Changes to a nanobody against an anti-sigma factor antagonist, one candidate at a time

The target is an anti-sigma factor antagonist from Planctomycetota, possibly one domain of it.

Target sequence: MTERQHIVVTIIGELANVRFVDKRITDSANIEDLGEELFSLVTQDRMKHILLNFLGVEFMSSAALNKLITLDKKVKEVGGILRLCCLKDEIMEVFVLTRLNRVFDIRKTEAEALRAFGAES

Starting nanobody, numbered sequentially from its first residue: EVQLVESGGGLVQPGGSLRLSCTASGMIHNLNVMGWYRQAPGNQRELAATISFLGVTDYADSVKGRFTISRDKNTVYLQMNSLKPEDTAVYYCHLFVLDGTLASEHYWGQGTQVTVSS

In silico complex, binder last:
């Protein structure tokens, strides 16, 4: 039984639906733990379809953004699909400024993201 | 201290080619976008091309198909083909970076002259 402190994972078929525990993802020690928890979805749980739902997340540091970039690479390396949803406008602006919005598949709502995963089957 | 060093400008005939380069030195956070802006006499500085740290490119309509931006880590290149007199300008290297606190930082080179004339 995997116990994770920074994310909550709900399995929907082959999809890992992920929510974040913290509203502000800024503490450097917590970000390393968060990264390991996220990466374990691929390396240990062998999930290929991952949805990160950012509802309730109010702020992310650059270190947290770098963990997301690494996760995306790991998911692509195993032929999987990573999607993000429910990004607050302020966080989305950071993605646009760094062109990360052109790298990640970002959906406005969870429902839209789930439909996208349904269409992939 | 971040510094940008440009090279590669010069004088060419219409239809010719030039390659600009720019190296960013100092401590640079990886969440960044590098690129080239240009300013002709009497005009405002305008975007020519940008490339993100992950290779995402953007081009002004006026240069699409003729200019190609590329990068190797903190060095950015602009290959300019089929040059026209309208491309005559000072070309400035630009670096946009988010630091660890997500504060925006902008850095500019000194500029390099490109002159396209018969």
């Amino acid at each position: 039984m995997t116990e994770r402190q920074h994310i909550v994972v709900t399995i929907i078929g082959e999809l890992a639906n992920v929510r974040f525990v913290d509203k502000r993802i800024t503490d450097s020690a917590n970000i390393e733990d968060l990264g390991e928890e996220l990466f374990s979805l691929v390396t240990q749980d062998r999930m290929k379809h991952i949805l990160l739902n950012f509802l309730g997340v109010e702020f992310m540091s650059s270190a947290a953004l770098n963990k997301l970039i690494t996760l995306d690479k790991k998911v692509k390396e195993v032929g999987g699909i990573l999607r993000l949803c429910c990004l607050k406008d302020e966080i989305m602006e950071v993605f646009v400024l760094t062109r990360l919005n052109r790298v990640f598949d970002i959906r406005k709502t969870e429902a839209e993201a789930l439909r996208a995963f349904g269409a992939e089957s | 201290e971040v510094q940008l060093v440009e090279s590669g400008g010069g004088l060419v005939q219409p239809g010719g080619s030039l390659r600009l380069s720019c190296t960013a030195s100092g401590m640079i956070h990886n969440l960044n976008v590098m690129g080239w802006y240009r300013q002709a006499p009497g005009n405002q500085r305008e975007l020519a091309a940008t490339i993100s740290f992950l290779g995402v490119t953007d081009y002004a309509d006026s240069v699409k198909g003729r200019f190609t931006i590329s990068r190797d880590k903190n060095t950015v290149y602009l290959q300019m083909n089929s040059l026209k007199p309208e491309d005559t300008a000072v070309y400035y290297c630009h670096l946009f970076v988010l630091d660890g606190t997500l504060a925006s930082e902008h850095y500019w080179g000194q500029g390099t002259q490109v002159t396209v004339s018969s």

Everything below, structures and outcomes alike, was computed rather than measured, and no experiment has checked it.

1. The first candidate combined Val33→Tyr + Leu102→Phe. In the starting design, Val33 in CDR1 lay against the target's Thr98 and Arg99, while Leu102 in CDR3 sat against its Ser62 and Val94. Following Val33→Tyr + Leu102→Phe, the complex with the target was predicted to be much less stable, so the starting design stayed the best so far. The model could not place either new side chain reliably, so there are no new contacts to read. Both aromatic rings are bulkier than what they replaced, and crowding is a plausible cause, but the two changes can't be separated.

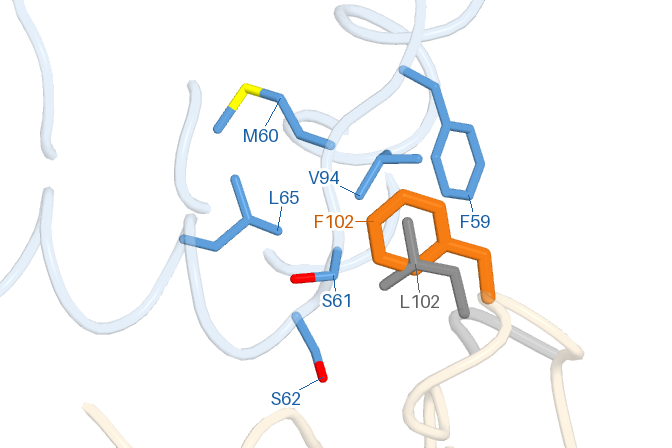
Close-up of Leu102→Phe with the target's Ser62, Leu65 and Val94 among the residues drawn; the old side chain is gray, the new one orange and the target's residues blue. Only one of the repeated predictions is pictured each time, with dashes for its possible hydrogen bonds; the discussion ignores those that don't recur across predictions.

2. Next came Ala103→Arg, also in CDR3. The old alanine had no lasting contact with the target. Introduced into the best design so far, Ala103→Arg produced a predicted gain in binding, and it was carried forward. The arginine made no lasting contact either, so the contacts don't explain the gain. In the new model, Leu102 next door touched the target's Phe59, Ser61, Ser62, Leu65 and Val94.

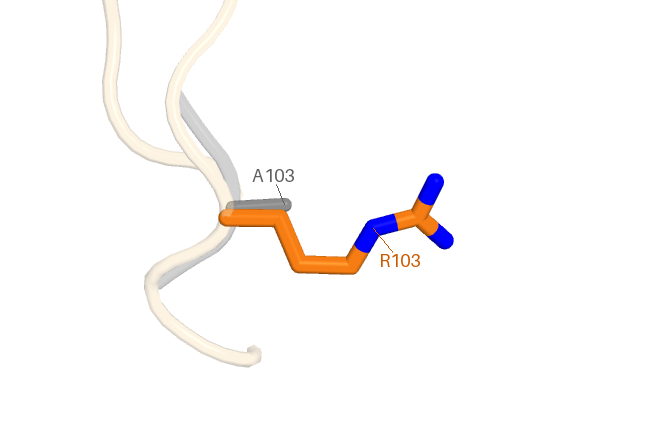
Close-up of Ala103→Arg, with no target residue near enough to be drawn.

3. This candidate carried Thr57→Gln + Gly100→Leu + Leu102→Gly. Thr57 in CDR2 made a backbone hydrogen bond to the target's Arg102, Gly100 in CDR3 only brushed Ser61 and Ser62, and Leu102 had the broad set of contacts just described. With these changes, the target was expected to be bound far worse than by the best design so far, which was kept. Gln57 retained the backbone bond and Leu100 gained one to Ser62, but Gly102 lost all lasting contact. Losing that greasy side chain probably mattered, though the three changes were tested together.

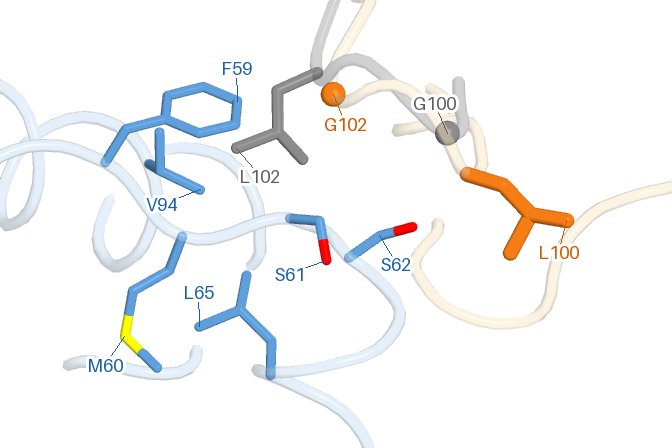
Close-up of Leu102→Gly and Gly100→Leu, with target residues including Phe59, Ser62, Leu65 and Val94.

4. Let's talk about Val56→Tyr, a single change in CDR2. Val56 rested against two arginines of the target, Arg99 and Arg102. The change was predicted to hurt binding badly, and Val56 stayed. Tyr56 leaned on Arg102 and Val103 instead, and the binder's Leu54 lost its own contact with Val103. The likely reason is size: the larger ring seems to have displaced a neighbor that was already well placed.

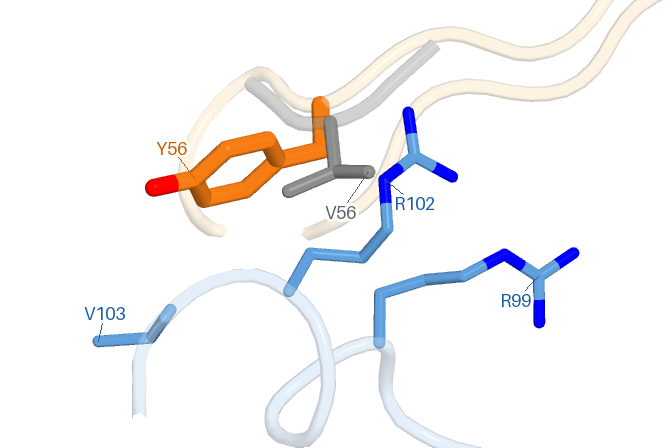
Close-up of Val56→Tyr with the target's Arg99, Arg102 and Val103.

5. Here three loops changed at once: Leu31→Phe + Phe53→Val + Leu98→Lys. Leu31 (CDR1) covered the target's Ser62 and Leu65, Phe53 (CDR2) sat on Ile69 and Leu100, and Leu98 (CDR3) touched Thr98. In this variant, the interaction with the target was predicted to be greatly weakened, so none of the changes was kept. No reliable placement emerged for the new side chains. Putting a charged lysine in a largely nonpolar area may have contributed, but nothing here isolates it.

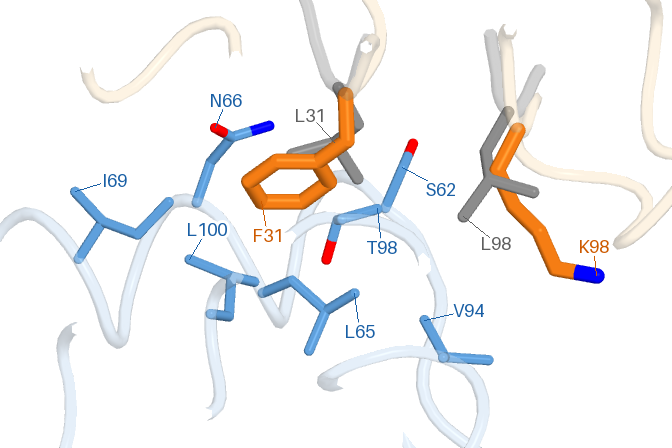
Close-up of Leu31→Phe and Leu98→Lys, laid onto the earlier design's pose, with target residues including Ser62, Leu65, Val94 and Thr98.

6. Leu54→Lys was tried alone. Leu54, in CDR2, contacted the target's Val103 on a helix. The variant was compared with the best design so far, and its predicted binding was judged worse, so Leu54 remained. Lys54 still lay against Val103, but the backbone hydrogen bond from the binder's Thr57 to Arg102 disappeared. A charged side chain is probably a poorer partner for valine than leucine is.

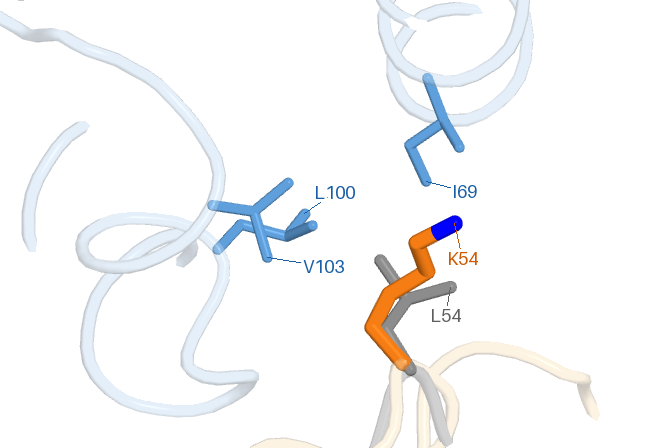
Close-up of Leu54→Lys with the target's Ile69, Leu100 and Val103.

7. The next change was Asp58→Tyr in CDR2. Asp58 formed a salt bridge with the target's Arg99 and Arg102. Following Asp58→Tyr, the complex was predicted to be far less stable, and the aspartate was kept. Tyr58 only grazed Arg99. Val33 lost its contact with Arg99, Phe53 its contact with Leu100, and Thr57 its bond to Arg102. The simplest inference is that an uncharged ring can't replace a negative charge facing two positive ones.

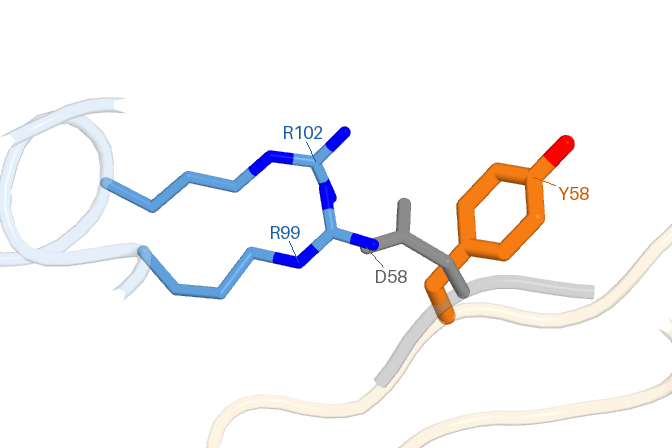
Close-up of Asp58→Tyr with the target's Arg99 and Arg102.

8. Thr50→Gln, also in CDR2, was another single change. Thr50 had slight contact with the target's Arg99. Introduced into the best design so far, it produced a large predicted loss in binding and was dropped. Gln50 touched Arg99 just as lightly, but the binder's Val33 no longer reached that arginine. The longer side chain may have crowded this spot.

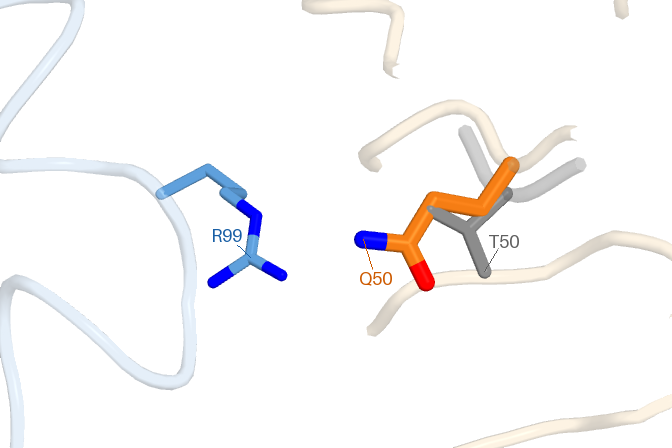
Close-up of Thr50→Gln with the target's Arg99.

9. This candidate joined Val33→Ile + Asp58→Trp + Leu102→Ile. Before the changes, Val33 touched Thr98 and Arg99, Asp58 held its salt bridge to the two arginines, and Leu102 spread over Phe59, Ser61, Ser62, Leu65 and Val94. The target was predicted to be bound much worse than by the best design so far, which stood. None of the new side chains could be placed with confidence. Losing the charge at 58 is a reasonable suspect, but the other two changes can't be cleared.

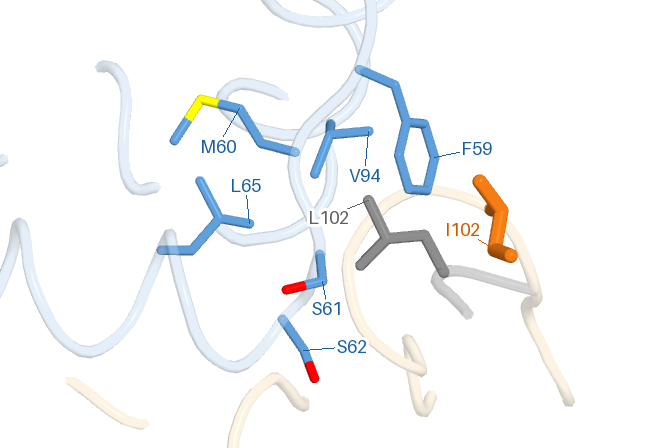
Close-up of Leu102→Ile, laid onto the earlier design's pose, with target residues including Phe59, Ser62, Leu65 and Val94.

10. Let's talk about Asp58→Tyr + Asp99→Asn. Asp58 was again the salt-bridge residue, while Asp99 in CDR3 only brushed the target's Ser62. The pair was predicted to hurt binding severely, so both aspartates stayed. Asn99 brushed Ser62 as before, and around Tyr58 the same contacts vanished as when that change was made alone. The lost charge at 58 probably accounts for much of the result; the effect of Asp99→Asn remains unknown.

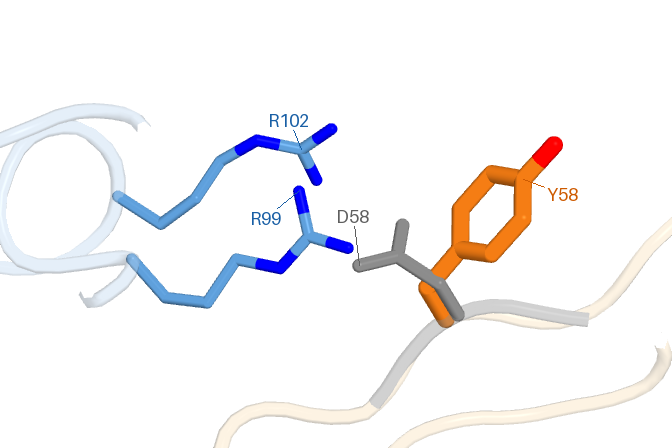
Close-up of Asp58→Tyr with the target's Arg99 and Arg102.

11. The changes here were Thr50→Leu + Leu54→Asn + Leu98→Phe. Thr50 lightly touched Arg99, Leu54 contacted Val103, and Leu98 contacted Thr98. In this variant, the interaction with the target was predicted to be much weaker, and the best design so far was unchanged. Leu50 pressed more fully on Arg99, and Phe98 reached Ser61, Ser62, Leu65 and Val94. But Leu102 lost Ser62 and Val94, Val33 lost Arg99, and Asn54 had only slight contact. The large ring at 98 may have taken the space Leu102 was using.

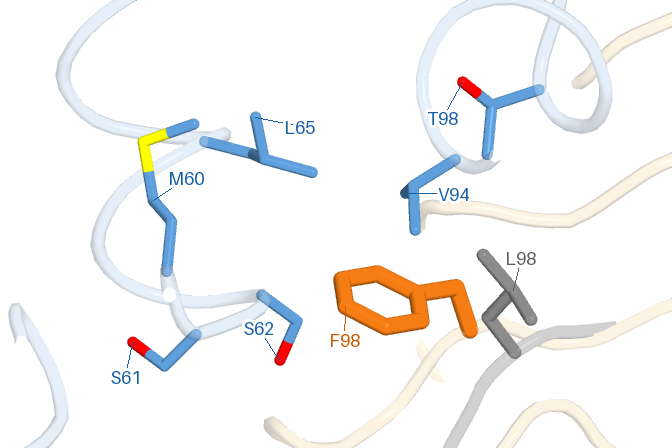
Close-up of Leu98→Phe with target residues including Ser61, Ser62, Leu65 and Val94.

12. Asp58→Asn + Leu98→Tyr followed. Asp58 made the salt bridge to Arg99 and Arg102; Leu98 lay against Thr98. Compared with the best design so far, this variant's predicted binding was judged worse, and neither change was kept. Tyr98 hydrogen-bonded to the backbone of Met60 and touched Ser62, Leu65, Val94 and Thr98. Even so, Asn58 only skimmed the arginines, and Phe53, Leu54 and Leu102 each lost a contact. The new contacts apparently didn't make up for the missing charge and the disturbed neighbors.

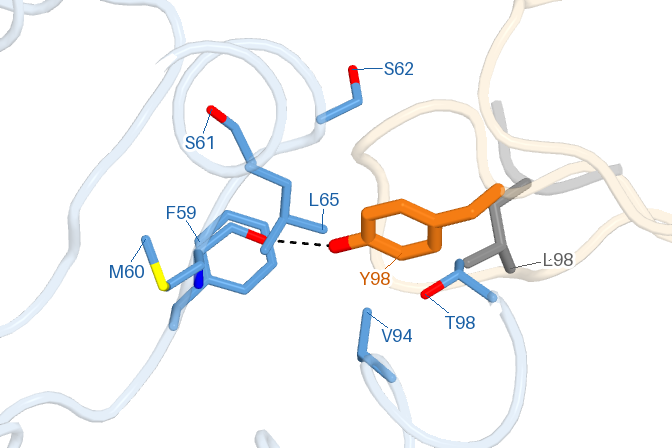
Close-up of Leu98→Tyr with target residues including Met60, Ser62, Leu65, Val94 and Thr98.

13. This candidate changed CDR3 twice: Phe96→Tyr + Leu102→Asp. Phe96 sat against the target's Leu97, and Leu102 against Phe59, Ser61, Ser62, Leu65 and Val94. Following these changes, the complex was predicted to be much less stable, so both were discarded. Tyr96 kept Leu97, but Asp102 kept only Phe59. Contacts from Phe53, Leu54 and Thr57 were lost too, though Leu98 gained Val94. A negative charge is likely a poor fit among the nonpolar residues around 102.

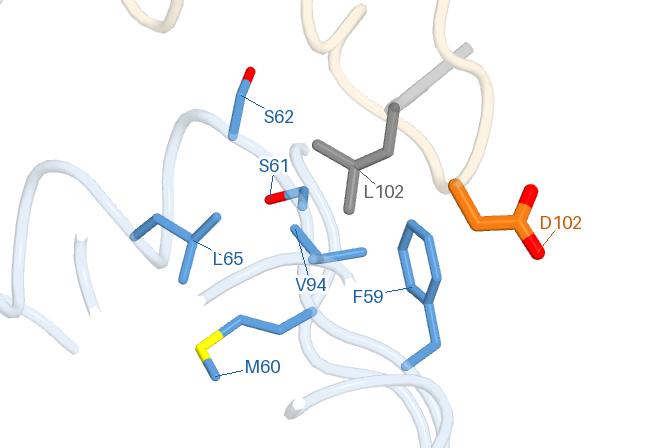
Close-up of Leu102→Asp with target residues including Phe59, Ser62, Leu65 and Val94.

14. Val33→Ile + Phe53→Lys came next. Val33 touched Thr98 and Arg99, and Phe53 covered Ile69 and Leu100. Introduced into the best design so far, the pair produced a large predicted loss in binding and went no further. The model gave no dependable position for either side chain. Swapping an aromatic ring for a charge beside isoleucine and leucine is a plausible cause, but the isoleucine may share the blame.

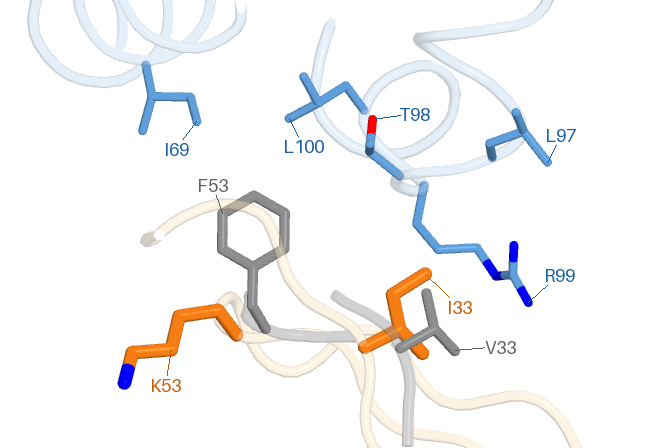
Close-up of Val33→Ile and Phe53→Lys with target residues including Ile69, Thr98, Arg99 and Leu100.

15. Two more CDR3 positions changed together: Phe96→Leu + Gly100→Pro. Phe96 contacted Leu97, and Gly100 lightly touched Ser61 and Ser62. The target was predicted to be bound better than by the best design so far, so both changes were carried forward. Leu96 had less contact with Leu97, but Pro100 made a backbone-to-backbone hydrogen bond with Ser62, and Leu102 gained Met60. Proline's rigidity may help hold the loop in place, though the pair was not split.

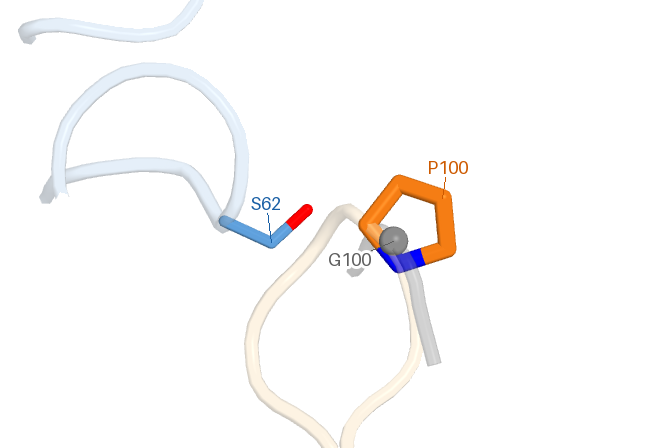
Close-up of Gly100→Pro with the target's Ser62.

16. Let's talk about Leu31→Ile + Val97→Gln + Ser104→Pro. Leu31 touched the target's Ser62 and Leu65; Val97 and Ser104 had no lasting contact. The trio was predicted to help binding, and all three changes were carried forward. Ile31 touched Leu65, Asn66 and Thr98, Pro104 met Leu97, and Leu98 gained Val94. Gln97 still touched nothing. The added nonpolar contact may explain the gain, but credit can't be divided among the three.

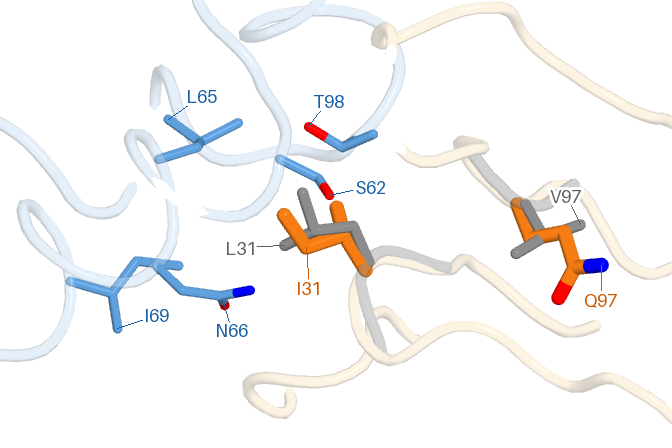
Close-up of Leu31→Ile and Val97→Gln with target residues including Ser62, Leu65, Asn66 and Thr98.

17. Thr57→Ser + Pro104→Tyr was built on that design. Thr57 now had only slight contact with Arg102, and Pro104 lay against Leu97. In this variant, the interaction with the target was predicted to be greatly weakened, so the best design so far stood. Ser57 and Tyr104 touched the same target residues as their predecessors, so the contacts don't explain the drop.

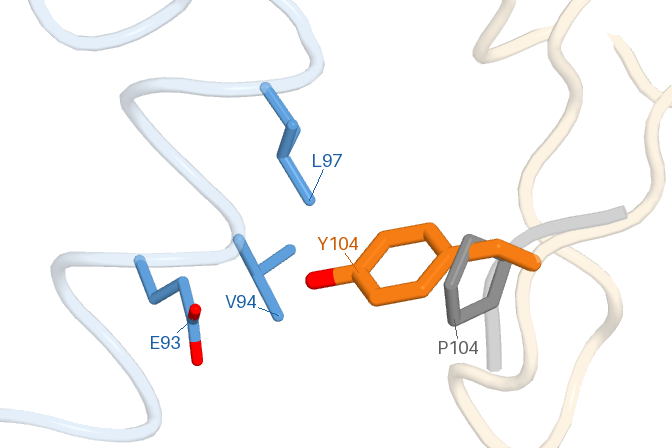
Close-up of Pro104→Tyr with the target's Glu93, Val94 and Leu97.

18. The next set was Ile31→Leu + Thr57→Asn + Leu98→Pro. Ile31 touched Leu65, Asn66 and Thr98; Thr57 skimmed Arg102; Leu98 touched Val94 and Thr98. Compared with the best design so far, its predicted binding was judged worse, and the set was rejected. Leu31 shifted to Ser62, Leu65 and Asn66, Asn57 still skimmed Arg102, and Pro98 lost Val94 while Leu102 regained Leu65. Proline's smaller nonpolar surface may be part of the reason, but the changes were not separated.

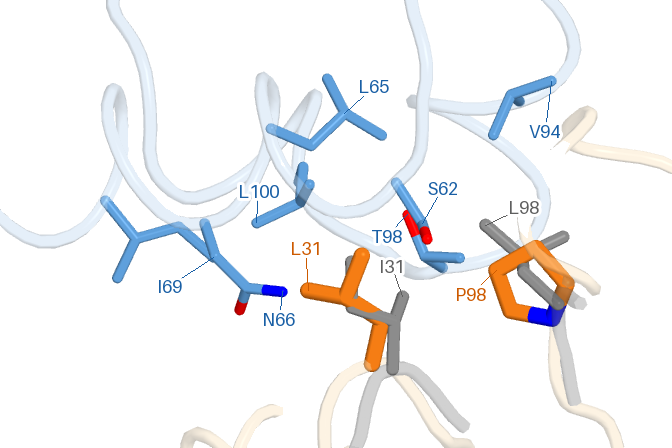
Close-up of Ile31→Leu and Leu98→Pro with target residues including Leu65, Asn66, Val94 and Thr98.

19. Phe53→Trp + Pro104→Asn was then tried. Phe53 covered Ile69 and Leu100, and Pro104 met Leu97. Following these changes, the complex was predicted to be less stable, so both original residues stayed. Trp53 added Thr98 to its contacts, and Ile31, Thr57 and Leu102 each gained one, but Leu54 lost Val103 and Asn104 only grazed Leu97. Polar asparagine probably suits that leucine less well than proline, though Trp53 may also have played a part.

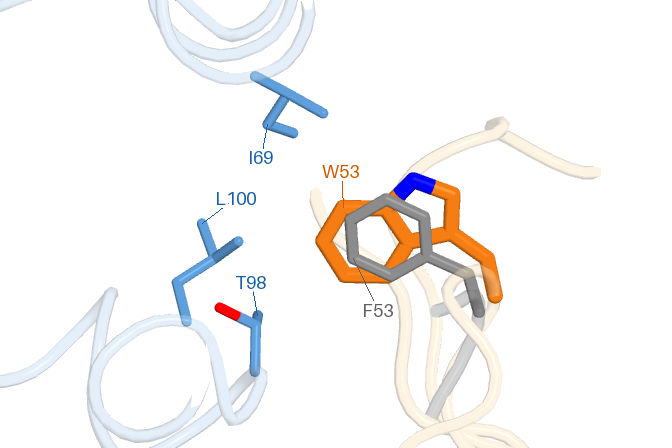
Close-up of Phe53→Trp with the target's Ile69, Thr98 and Leu100.

The best design overall was candidate 16. It combines Leu31→Ile, Phe96→Leu, Val97→Gln, Gly100→Pro, Ala103→Arg and Ser104→Pro, and was predicted to bind far better than the starting design.

Final sequence: EVQLVESGGGLVQPGGSLRLSCTASGMIHNINVMGWYRQAPGNQRELAATISFLGVTDYADSVKGRFTISRDKNTVYLQMNSLKPEDTAVYYCHLLQLDPTLRPEHYWGQGTQVTVSS

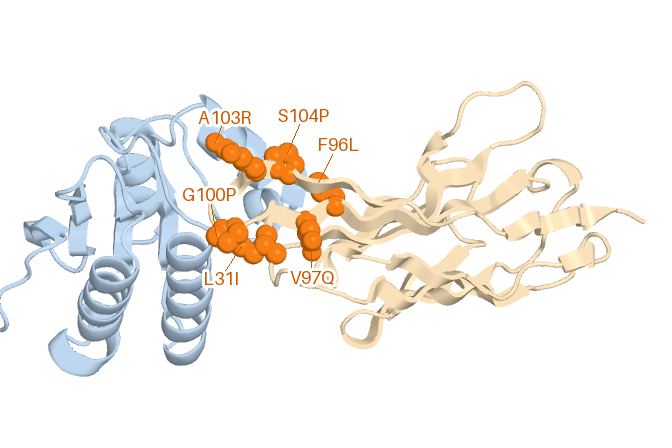
The whole final complex, with the target pale blue, the binder pale orange and the side chains that differ from the start shown as orange spheres.

What does this target want from a binder? The predictions favor a negative charge at position 58, facing the target's Arg99 and Arg102. Every candidate without Asp58 lost ground, including the one where only that residue changed. Around it, they favor compact side chains: Thr50 and Val56 each did worse when enlarged alone. Val33 looks similar, but was only tested alongside other changes.

The second need is nonpolar cover. Leu54 suits Val103, and lysine there was worse on its own. Phe53 over Ile69 and Leu100, and Leu102 near Ser62 and Val94, also look worth keeping; every replacement tried at either position came out worse, though always in combination. At 98, leucine outlasted lysine, phenylalanine, tyrosine and proline, with the same caveat. Isoleucine at 31 and proline at 100 and 104 arrived in winning combinations, so they are promising rather than proven. Arg103 helped on its own, for reasons the contacts don't show.

What to avoid, then, is losing the charge at 58, adding bulk at 50 or 56, and putting a charge at 54. Extra contacts alone are a poor guide: several candidates gained some and were still predicted to bind worse.